# Mutating a minibinder against an Acinetobacter Cro/CI family regulator

The target, a Cro/CI family transcriptional regulator from Acinetobacter: MEQNKLELYKDLIDSFNGPVLMAYNFGWNVSTVYKWLSGKDMGITQAICIAAERPEYSVKDLANKEIACDPIYLKIIAYFGSQSNTAQALEISQPSVNGWLFKKSEISLEKAERLEEVTRGHFHPSDFPHLASA

The starting minibinder, 93 residues long: SRLVDDALARVRARIEAIQARAGEFSQETVNRMIDEELTQGVTAIRRELARRRGGRPPPILSQADISLPSDAPIEERLAFFHRYALSLEEASQ

Predicted starting complex, target first:
């Protein structure tokens, strides 16, 4: 039964004053938002962005998926607004960004340095445990 | 602002094209097509503002705005788009 999820999505979308304004605020196609109201599960990227803006919602509840990655990667994806934007900014593939979410890989030092440069110090290589111990 | 003016002109032209062919579709379909053009217009503005900000997207505009239904007059929807786009540009400085 998906009625609790549909009610969750309806309440969330209403809190953004409807599907069109929600799409405006997040830069999404409005068709994506309408699909959630028709019963389609929210994607993980959208859940990450919403949870960053509305901490009372969890990625688990929104996307119906567990994520066990270091929270820093969620902050990075939210900073750029999508996995695709993150990949473009760091000049890596989107599958590489997705790999972070599922513990298949970690950001390299080179790319952590580019992240620091592109974000003007919002992130630092020392923010990553696997790089800070070197 | 040139970014917002260009985006408004493009969205207006696309909506006018939809309206010229509106008789080929149900009203619900026409409303959804217009919704899509308006939101694509905002997405394009957000993309350009993000590019100017090193990839960081513009913020969410957190205000209790009045919902604007899809069946509102087209000029009101375009005026709302214009106002939203200007606010987005201002918030992105």
């Amino acid at each position: 039964m998906e009625q609790n999820k549909l009610e969750l999505y309806k309440d969330l979308i209403d809190s953004f004053n409807g599907p069109v304004l929600m799409a405006y605020n997040f830069g999404w196609n409005v068709s994506t938002v309408y699909k959630w109201l028709s019963g389609k599960d929210m994607g993980i990227t959208q859940a990450i962005c919403i949870a960053a803006e509305r901490p009372e919602y969890s990625v688990k509840d929104l996307a119906n998926k567990e994520i066990a990655c270091d929270p820093i990667y969620l902050k990075i994806i939210a900073y750029f607004g999508s996995q695709s934007n993150t990949a473009q900014a760091l000049e890596i593939s989107q599958p590489s960004v997705n790999g972070w979410l599922f513990k298949k890989s970690e950001i390299s030092l080179e790319k952590a340095e580019r992240l620091e440069e592109v974000t003007r110090g919002h992130f630092h290589p020392s923010d990553f445990p696997h790089l800070a111990s070197a | 602002s040139r970014l917002v003016d260009d985006a408004l002109a493009r969205v207006r032209a696309r909506i006018e094209a939809i309206q010229a062919r509106a008789g080929e579709f149900s009203q619900e379909t026409v409303n959804r097509m217009i919704d899509e053009e308006l939101t694509q217009g905002v997405t394009a503005i957000r993309r350009e503002l993000a590019r100017r900000r090193g990839g960081r997207p513009p913020p969410i505009l957190s205000q209790a705005d009045i919902s604007l239904p899809s069946d509102a007059p087209i000029e009101e929807r375009l005026a709302f788009f214009h106002r939203y786009a200007l606010s987005l540009e201002e918030a992105s400085q």

In the starting model, the site centered on target residues V20 to Y34, a largely helical stretch with a loop at G27 to N29. The binder's second helix lay along it, and its third helix reached target L21, Y24 and N25. A binder loop met target N25, F26 and E53 and extended to target Y79 and F80.

None of these binders was made or assayed, so every structure and binding effect here is a prediction. Each mutant was compared with the parent sequence, meaning the best design up to that point.

## T to S at position 39

Per the model, binding moved upward after the mutation of T to S at position 39. In the second helix, binder T39 had rested against target V20, A23, Y24 and V30. Serine kept Y24, touched N29 and hydrogen-bonded to the V30 backbone, while binder E36 also reached N29 and that backbone.

Losing the methyl group probably let the helix settle against the target's main chain, which seems to have outweighed losses such as the hydrogen bond from binder D35 to target Y34. This mutant became the parent sequence.

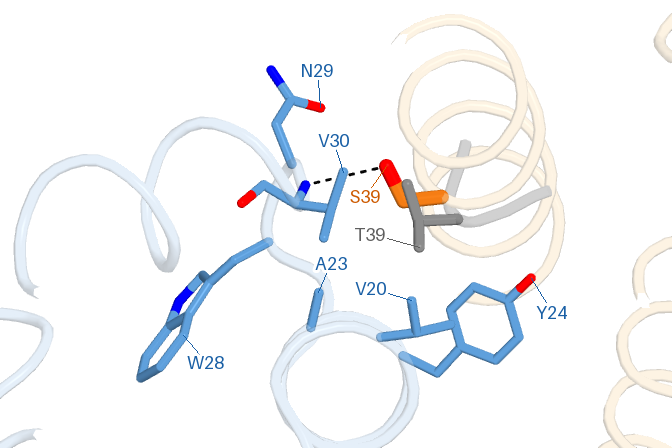
T to S at position 39, with the old side chain in gray, the new one in orange, and target residues including Y24, N29 and V30 in blue. Dashes in these pictures mark polar contacts in a single prediction; the description keeps to bonds found in a majority of the models.

## I to P at position 60

Predicted affinity with I to P at position 60 stood about level with that of the parent sequence. Binder I60, in the loop, lay against target N25, F26 and E53, and proline covered the same residues. Its compact nonpolar ring apparently served as well as the branched chain. The parent kept isoleucine.

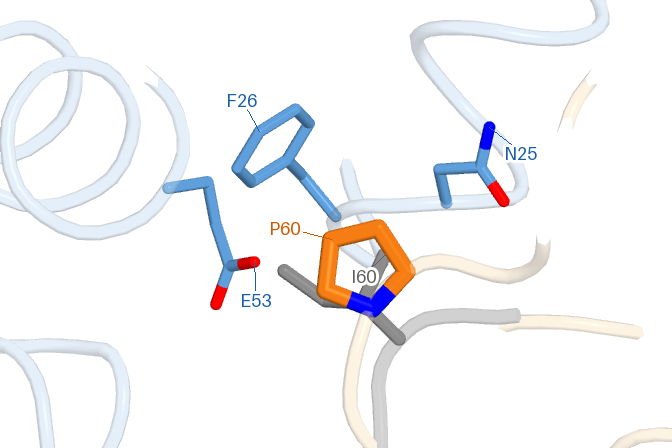
I to P at position 60, with target N25, F26 and E53.

## R to Q at position 56

Under R to Q at position 56, the computed affinity moved downward. Binder R56 had leaned on target Y79, close to the like charge of target R120. Glutamine removed that charge but only grazed Y79, and binder E36 lost its hydrogen bond to the target V30 backbone. Any relief of repulsion was apparently too small to offset these losses, and arginine stayed.

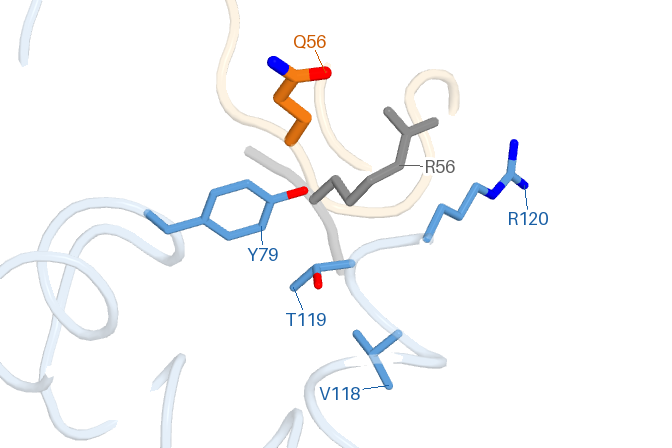
R to Q at position 56, with target Y79, V118, T119 and R120.

## D to N at position 35 and E to R at position 36

Modelled binding fell far below that of the parent sequence after D to N at position 35 together with E to R at position 36. Binder D35 had touched target V20, whereas asparagine found no lasting partner. Binder E36 had contacted target N29 and hydrogen-bonded to S31 and to the backbone of V30 and S31, but arginine merely brushed N29. Binder S39 also lost its hold on target Y24 and V30.

A carboxylate accepts hydrogen bonds from backbone amides, which arginine's side chain cannot do. That is a plausible cause, although the two mutations were not separated. Neither was kept.

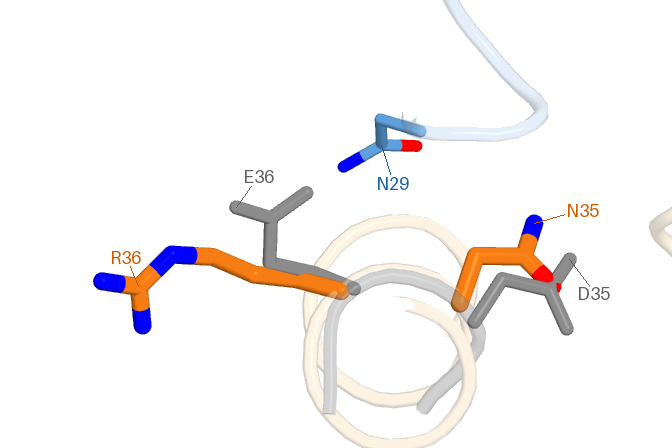
D to N at position 35 and E to R at position 36, with target N29 and the old binder laid onto the new pose.

## Y to F at position 84

Affinity after Y to F at position 84 was predicted to be about the same as the parent's. In the third helix, binder Y84 sat against target L21, Y24 and N25, hydrogen-bonding to N25 and the Y24 backbone. Phenylalanine gave up those bonds but covered the same surface, suggesting that the ring mattered more than the hydroxyl. The parent sequence was unchanged.

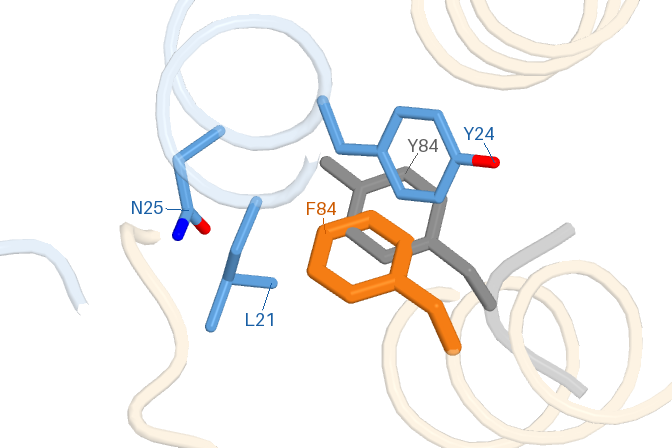
Y to F at position 84, with target L21, Y24 and N25.

## I to G at position 66

With I to G at position 66, the expected affinity declined. Binder I66 had no stable contact with the target, and glycine only skimmed target N17, V20 and L21. Elsewhere, binder R32 left target Y34, and binder E36 lost target N29 and the V30 backbone. Glycine may have loosened a loop that helped seat the binder, so that the cost was indirect. Isoleucine was retained.

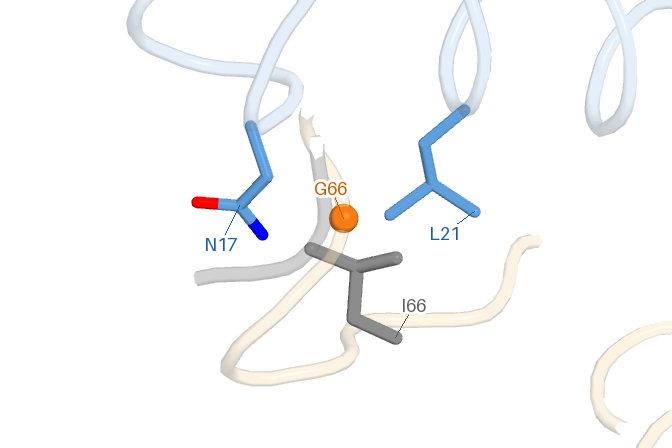
I to G at position 66, with target N17 and L21 and the old binder laid onto the new pose.

## E to P at position 36 and L to E at position 38

Per the model, binding dropped steeply after E to P at position 36 combined with L to E at position 38. The mutant could not be placed reliably on the target, so there were no new contacts to interpret.

Proline removed the binder carboxylate that had bonded to target V30 and S31, and it tends to disrupt a helix. Glutamate put a charge where binder L38 had lightly touched target Y24. Either could have been responsible, and both were discarded.

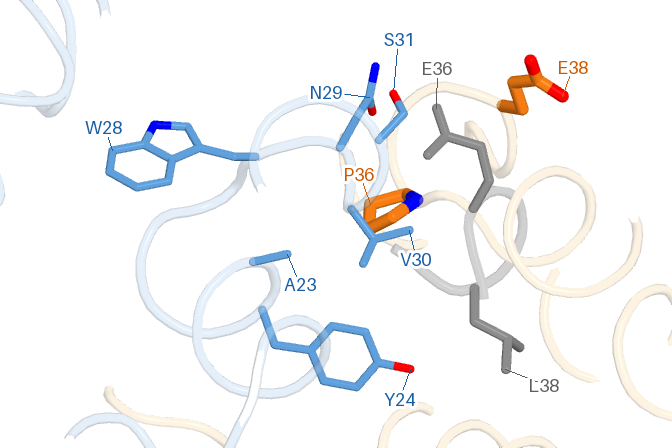
E to P at position 36 and L to E at position 38, laid onto the parent's pose, with target residues including Y24, N29, V30 and S31.

## R to N at position 32

Computed affinity after R to N at position 32 stood below that of the parent sequence. Binder R32 had lain against target Y34, while the shorter asparagine held no contact. The pose shifted, and binder E36 lost its backbone hydrogen bonds to target V30 and S31. The long side chain probably steadied this end of the helix, and it stayed in the parent.

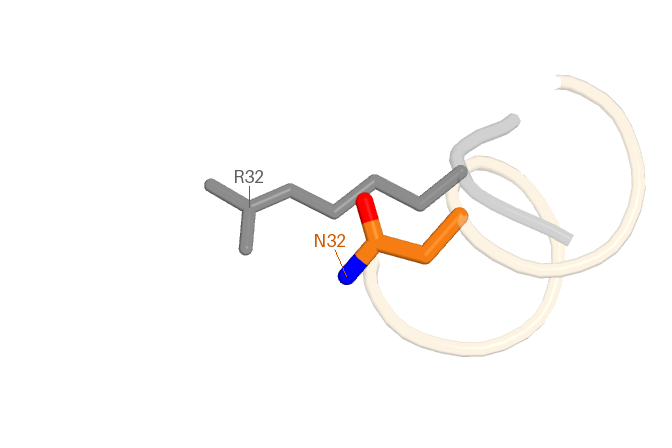
R to N at position 32, with the old binder laid onto the new pose and no target residue near enough to draw.

## V to S at position 42

Under V to S at position 42, predicted affinity went down. Binder V42 had pressed against target Y24. Serine still touched that residue and added a hydrogen bond to its backbone, and binder L38 and F81 also came into contact with it.

However, binder R32 lost target Y34, and binder E36 lost target N29 and the V30 backbone. A nonpolar side chain seems to have suited the tyrosine better, perhaps by keeping the helix in register. Valine was kept.

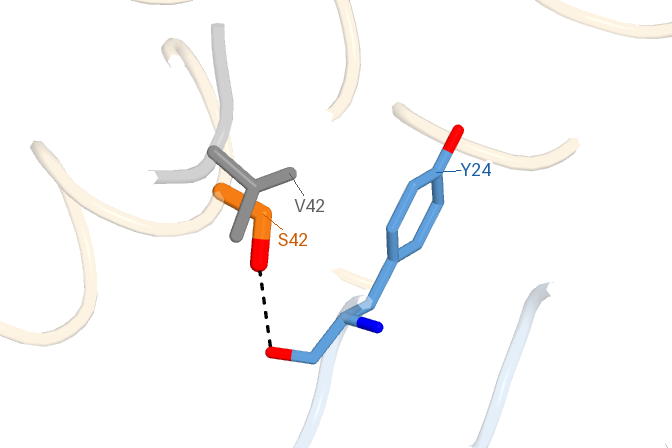
V to S at position 42, with target Y24.

## I to N at position 60

The model put binding far below the parent's after I to N at position 60. Asparagine held none of isoleucine's contacts with target N25, F26 and E53. The pose moved, and the backbone of neighboring binder L61 lost its hydrogen bond to target N25. Since proline had been tolerated here, the likely requirement was a nonpolar surface against F26, which an amide supplies poorly. The mutant was set aside.

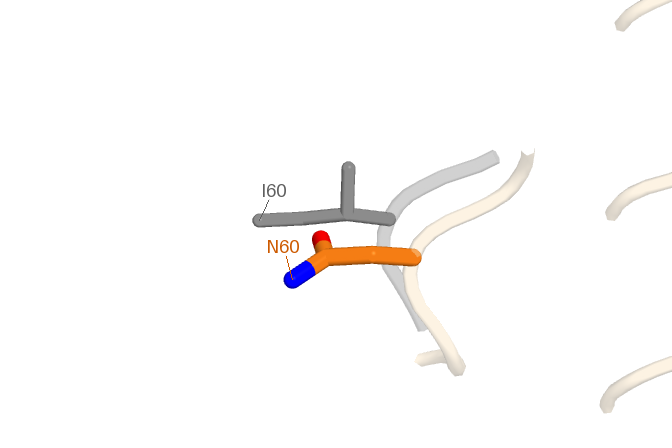
I to N at position 60, with the old binder laid onto the new pose and no target residue close enough to show.

## T to I at position 43 and Y to F at position 84

Modelled affinity after T to I at position 43 together with Y to F at position 84 stood above that of the parent sequence. Binder T43 had hydrogen-bonded to the target G27 backbone. Isoleucine instead spread across G27, W28 and N29, and binder R46 gained contact with target F26 and G27. Binder F84 again covered target L21, Y24 and N25 without hydrogen bonds.

Because Y to F alone had made little difference in the same parent, the gain probably came from I43, whose larger nonpolar surface fitted the target loop. Both mutations entered the parent sequence.

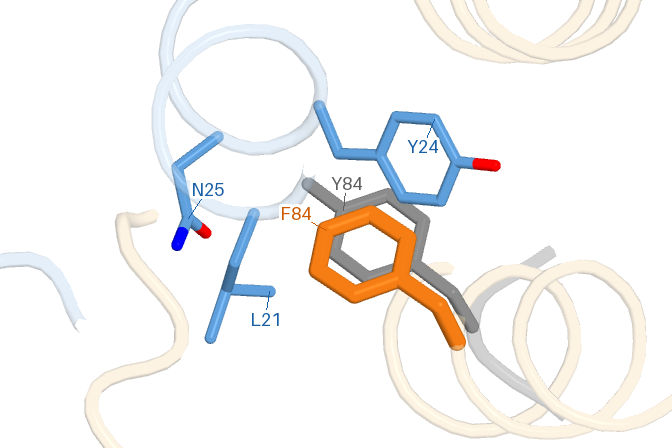
Y to F at position 84, one of this mutant's two mutations, with target L21, Y24 and N25.

## F to E at position 84

With F to E at position 84, the computed affinity fell sharply. Of the target residues under the ring, L21, Y24 and N25, glutamate retained only Y24. Binder E36 also lost hydrogen bonds to target V30 and S31. Tyrosine and phenylalanine had both served here, so this patch appeared to favor a broad, uncharged ring over a carboxylate. Phenylalanine remained.

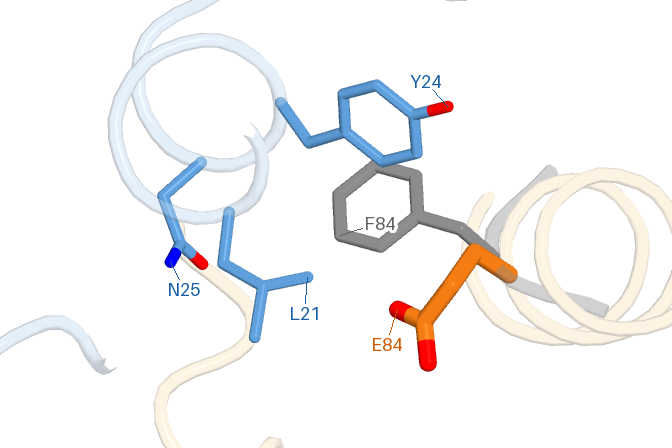
F to E at position 84, with target L21, Y24 and N25.

## R to Q at position 56, with I43 and F84 present

Per the model, binding moved neither up nor down to any clear degree when R to Q at position 56 was made in this parent. This time glutamine stayed against target Y79, as arginine had. Binder S67 gained a hydrogen bond to the target N17 backbone, while binder D35 and L68 lost target V20. The cost of glutamine thus seemed to depend on the surrounding sequence. Arginine was retained.

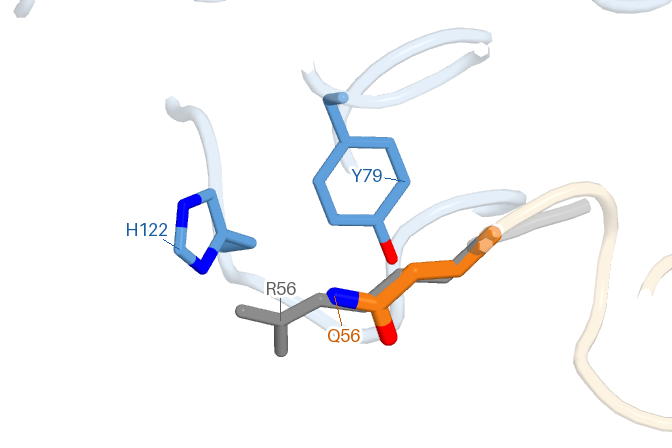
R to Q at position 56, with target Y79 and H122.

## S to L at position 67

Predicted affinity after S to L at position 67 stood far below that of the parent sequence. Binder S67, in the loop, had only grazed target N17, and leucine made no consistent contact. Farther away, binder D35, E36 and P57 lost target V20, V30 and F80, respectively. The local contacts did not explain so large a drop, though a change in loop shape is possible. Serine stayed.

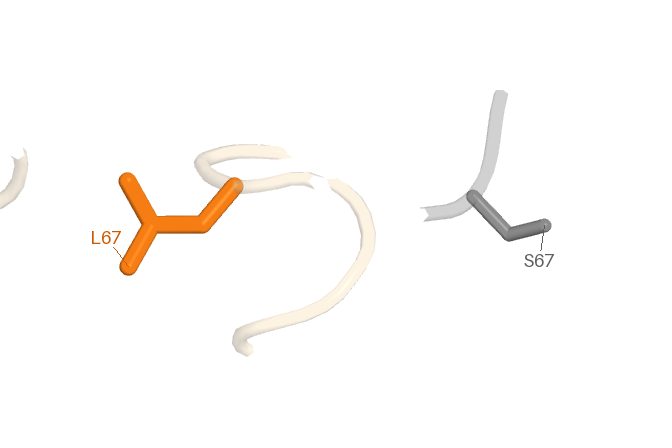
S to L at position 67, with the old binder laid onto the new pose and no target residue within drawing range.

## R to K at position 46

Under R to K at position 46, the expected affinity moved downward. Binder R46 had hydrogen-bonded to the target N25 backbone and lain against F26 and G27. Lysine bonded to the backbone of both Y24 and N25 but lost F26, and binder E36 lost its bond to the target V30 backbone. With the charge conserved, the difference may have lain in arginine's flat, broad guanidinium group. The parent kept R46.

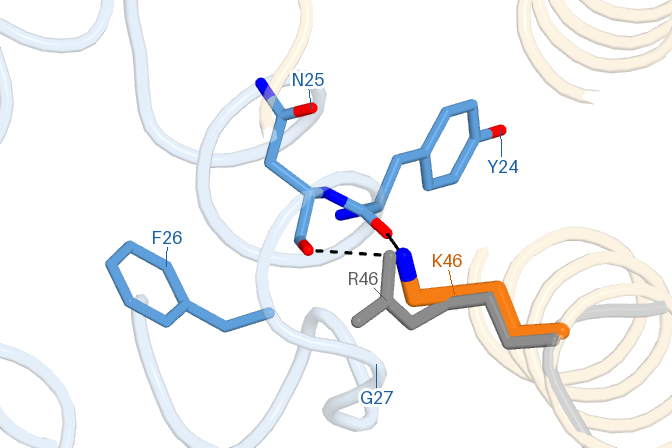
R to K at position 46, with target Y24, N25, F26 and G27.

## S to Q at position 39 and G to W at position 55

Computed binding dropped a long way after S to Q at position 39 paired with G to W at position 55, and the model found no convincing arrangement of the complex. Binder S39 had fitted against target Y24, N29 and the V30 backbone, while binder G55 had lightly touched target F80.

Glutamine may have been too large for a spot where serine had outdone threonine. Equally, tryptophan may have distorted a loop that relied on glycine's flexibility. Neither mutation was isolated or carried forward.

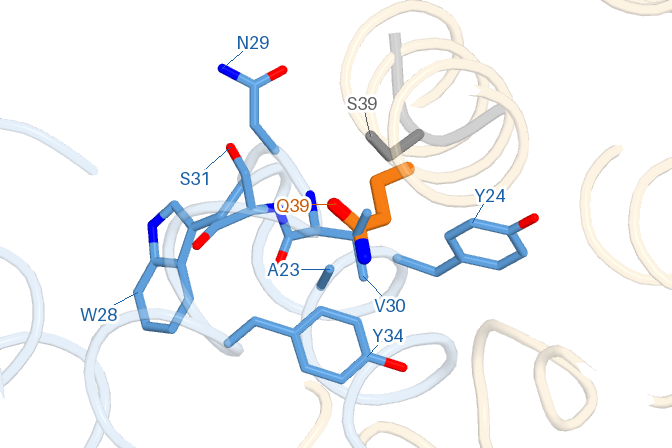
S to Q at position 39 in the double mutant, laid onto the parent's pose, with target residues including Y24, N29 and V30.

## R to I at position 56

Modelled affinity after R to I at position 56 stood below that of the parent sequence. Isoleucine still rested on target Y79, so contact with that ring was not sufficient by itself. Binder R46 gained a bond to the target Y24 backbone, but binder E36 lost its bond to the target V30 backbone and binder L68 left target V20. The local contacts offered no clear explanation, and arginine stayed.

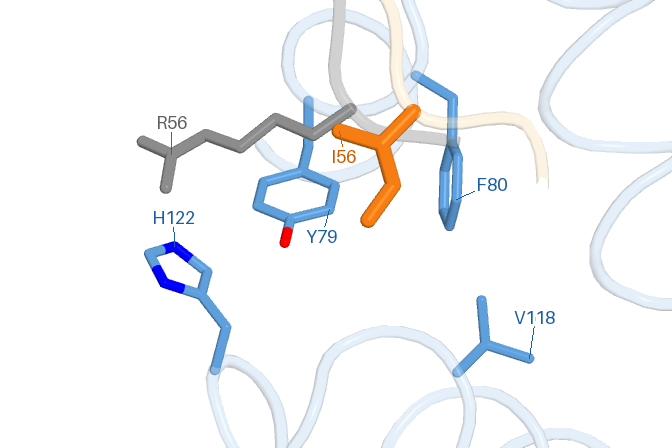
R to I at position 56, with target Y79, F80, V118 and H122.

## What the target wants from a binder

The best design overall carried T to S at position 39, T to I at position 43 and Y to F at position 84. It was predicted to bind far better than the starting design, with a confidently modelled interface.

Its sequence: SRLVDDALARVRARIEAIQARAGEFSQETVNRMIDEELSQGVIAIRRELARRRGGRPPPILSQADISLPSDAPIEERLAFFHRFALSLEEASQ

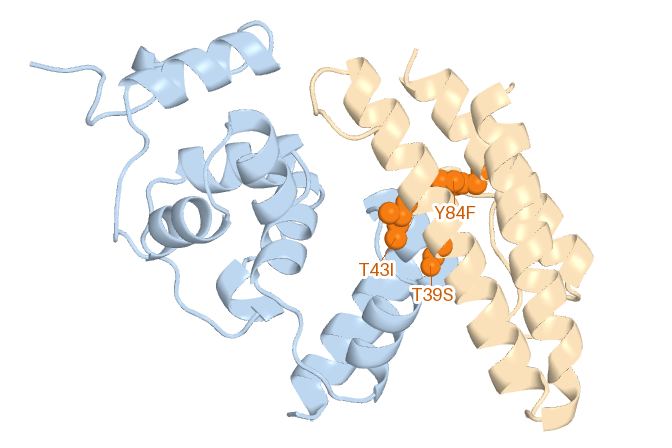
The final complex, with the target in pale blue, the binder in pale orange and the side chains that differ from the start as orange spheres.

Along the binder's second helix, the predictions favored a small hydroxyl at position 39 and glutamate at 36, both bonding to the target's main chain around V30 and S31, although position 36 was only mutated in pairs. They also favored nonpolar side chains at 42, against target Y24, and at 43, over target G27 to N29. Arginine was preferred at both ends, at 32 against target Y34 and at 46 against target N25 to G27.

Elsewhere on the binder, the predictions favored an aromatic ring at position 84 over target L21, Y24 and N25, and isoleucine or proline at 60 against target F26. At 56, beside target Y79, neither replacement bettered arginine.

The models argued against a polar side chain at binder position 42 or 60, an acid at 84, and glycine at 66 or leucine at 67, even though those loop positions hardly met the target. An added hydrogen bond was no guarantee of better predicted binding, and many of the weaker mutants had disturbed the bonds from binder E36 to the target backbone, even when the mutation lay far away.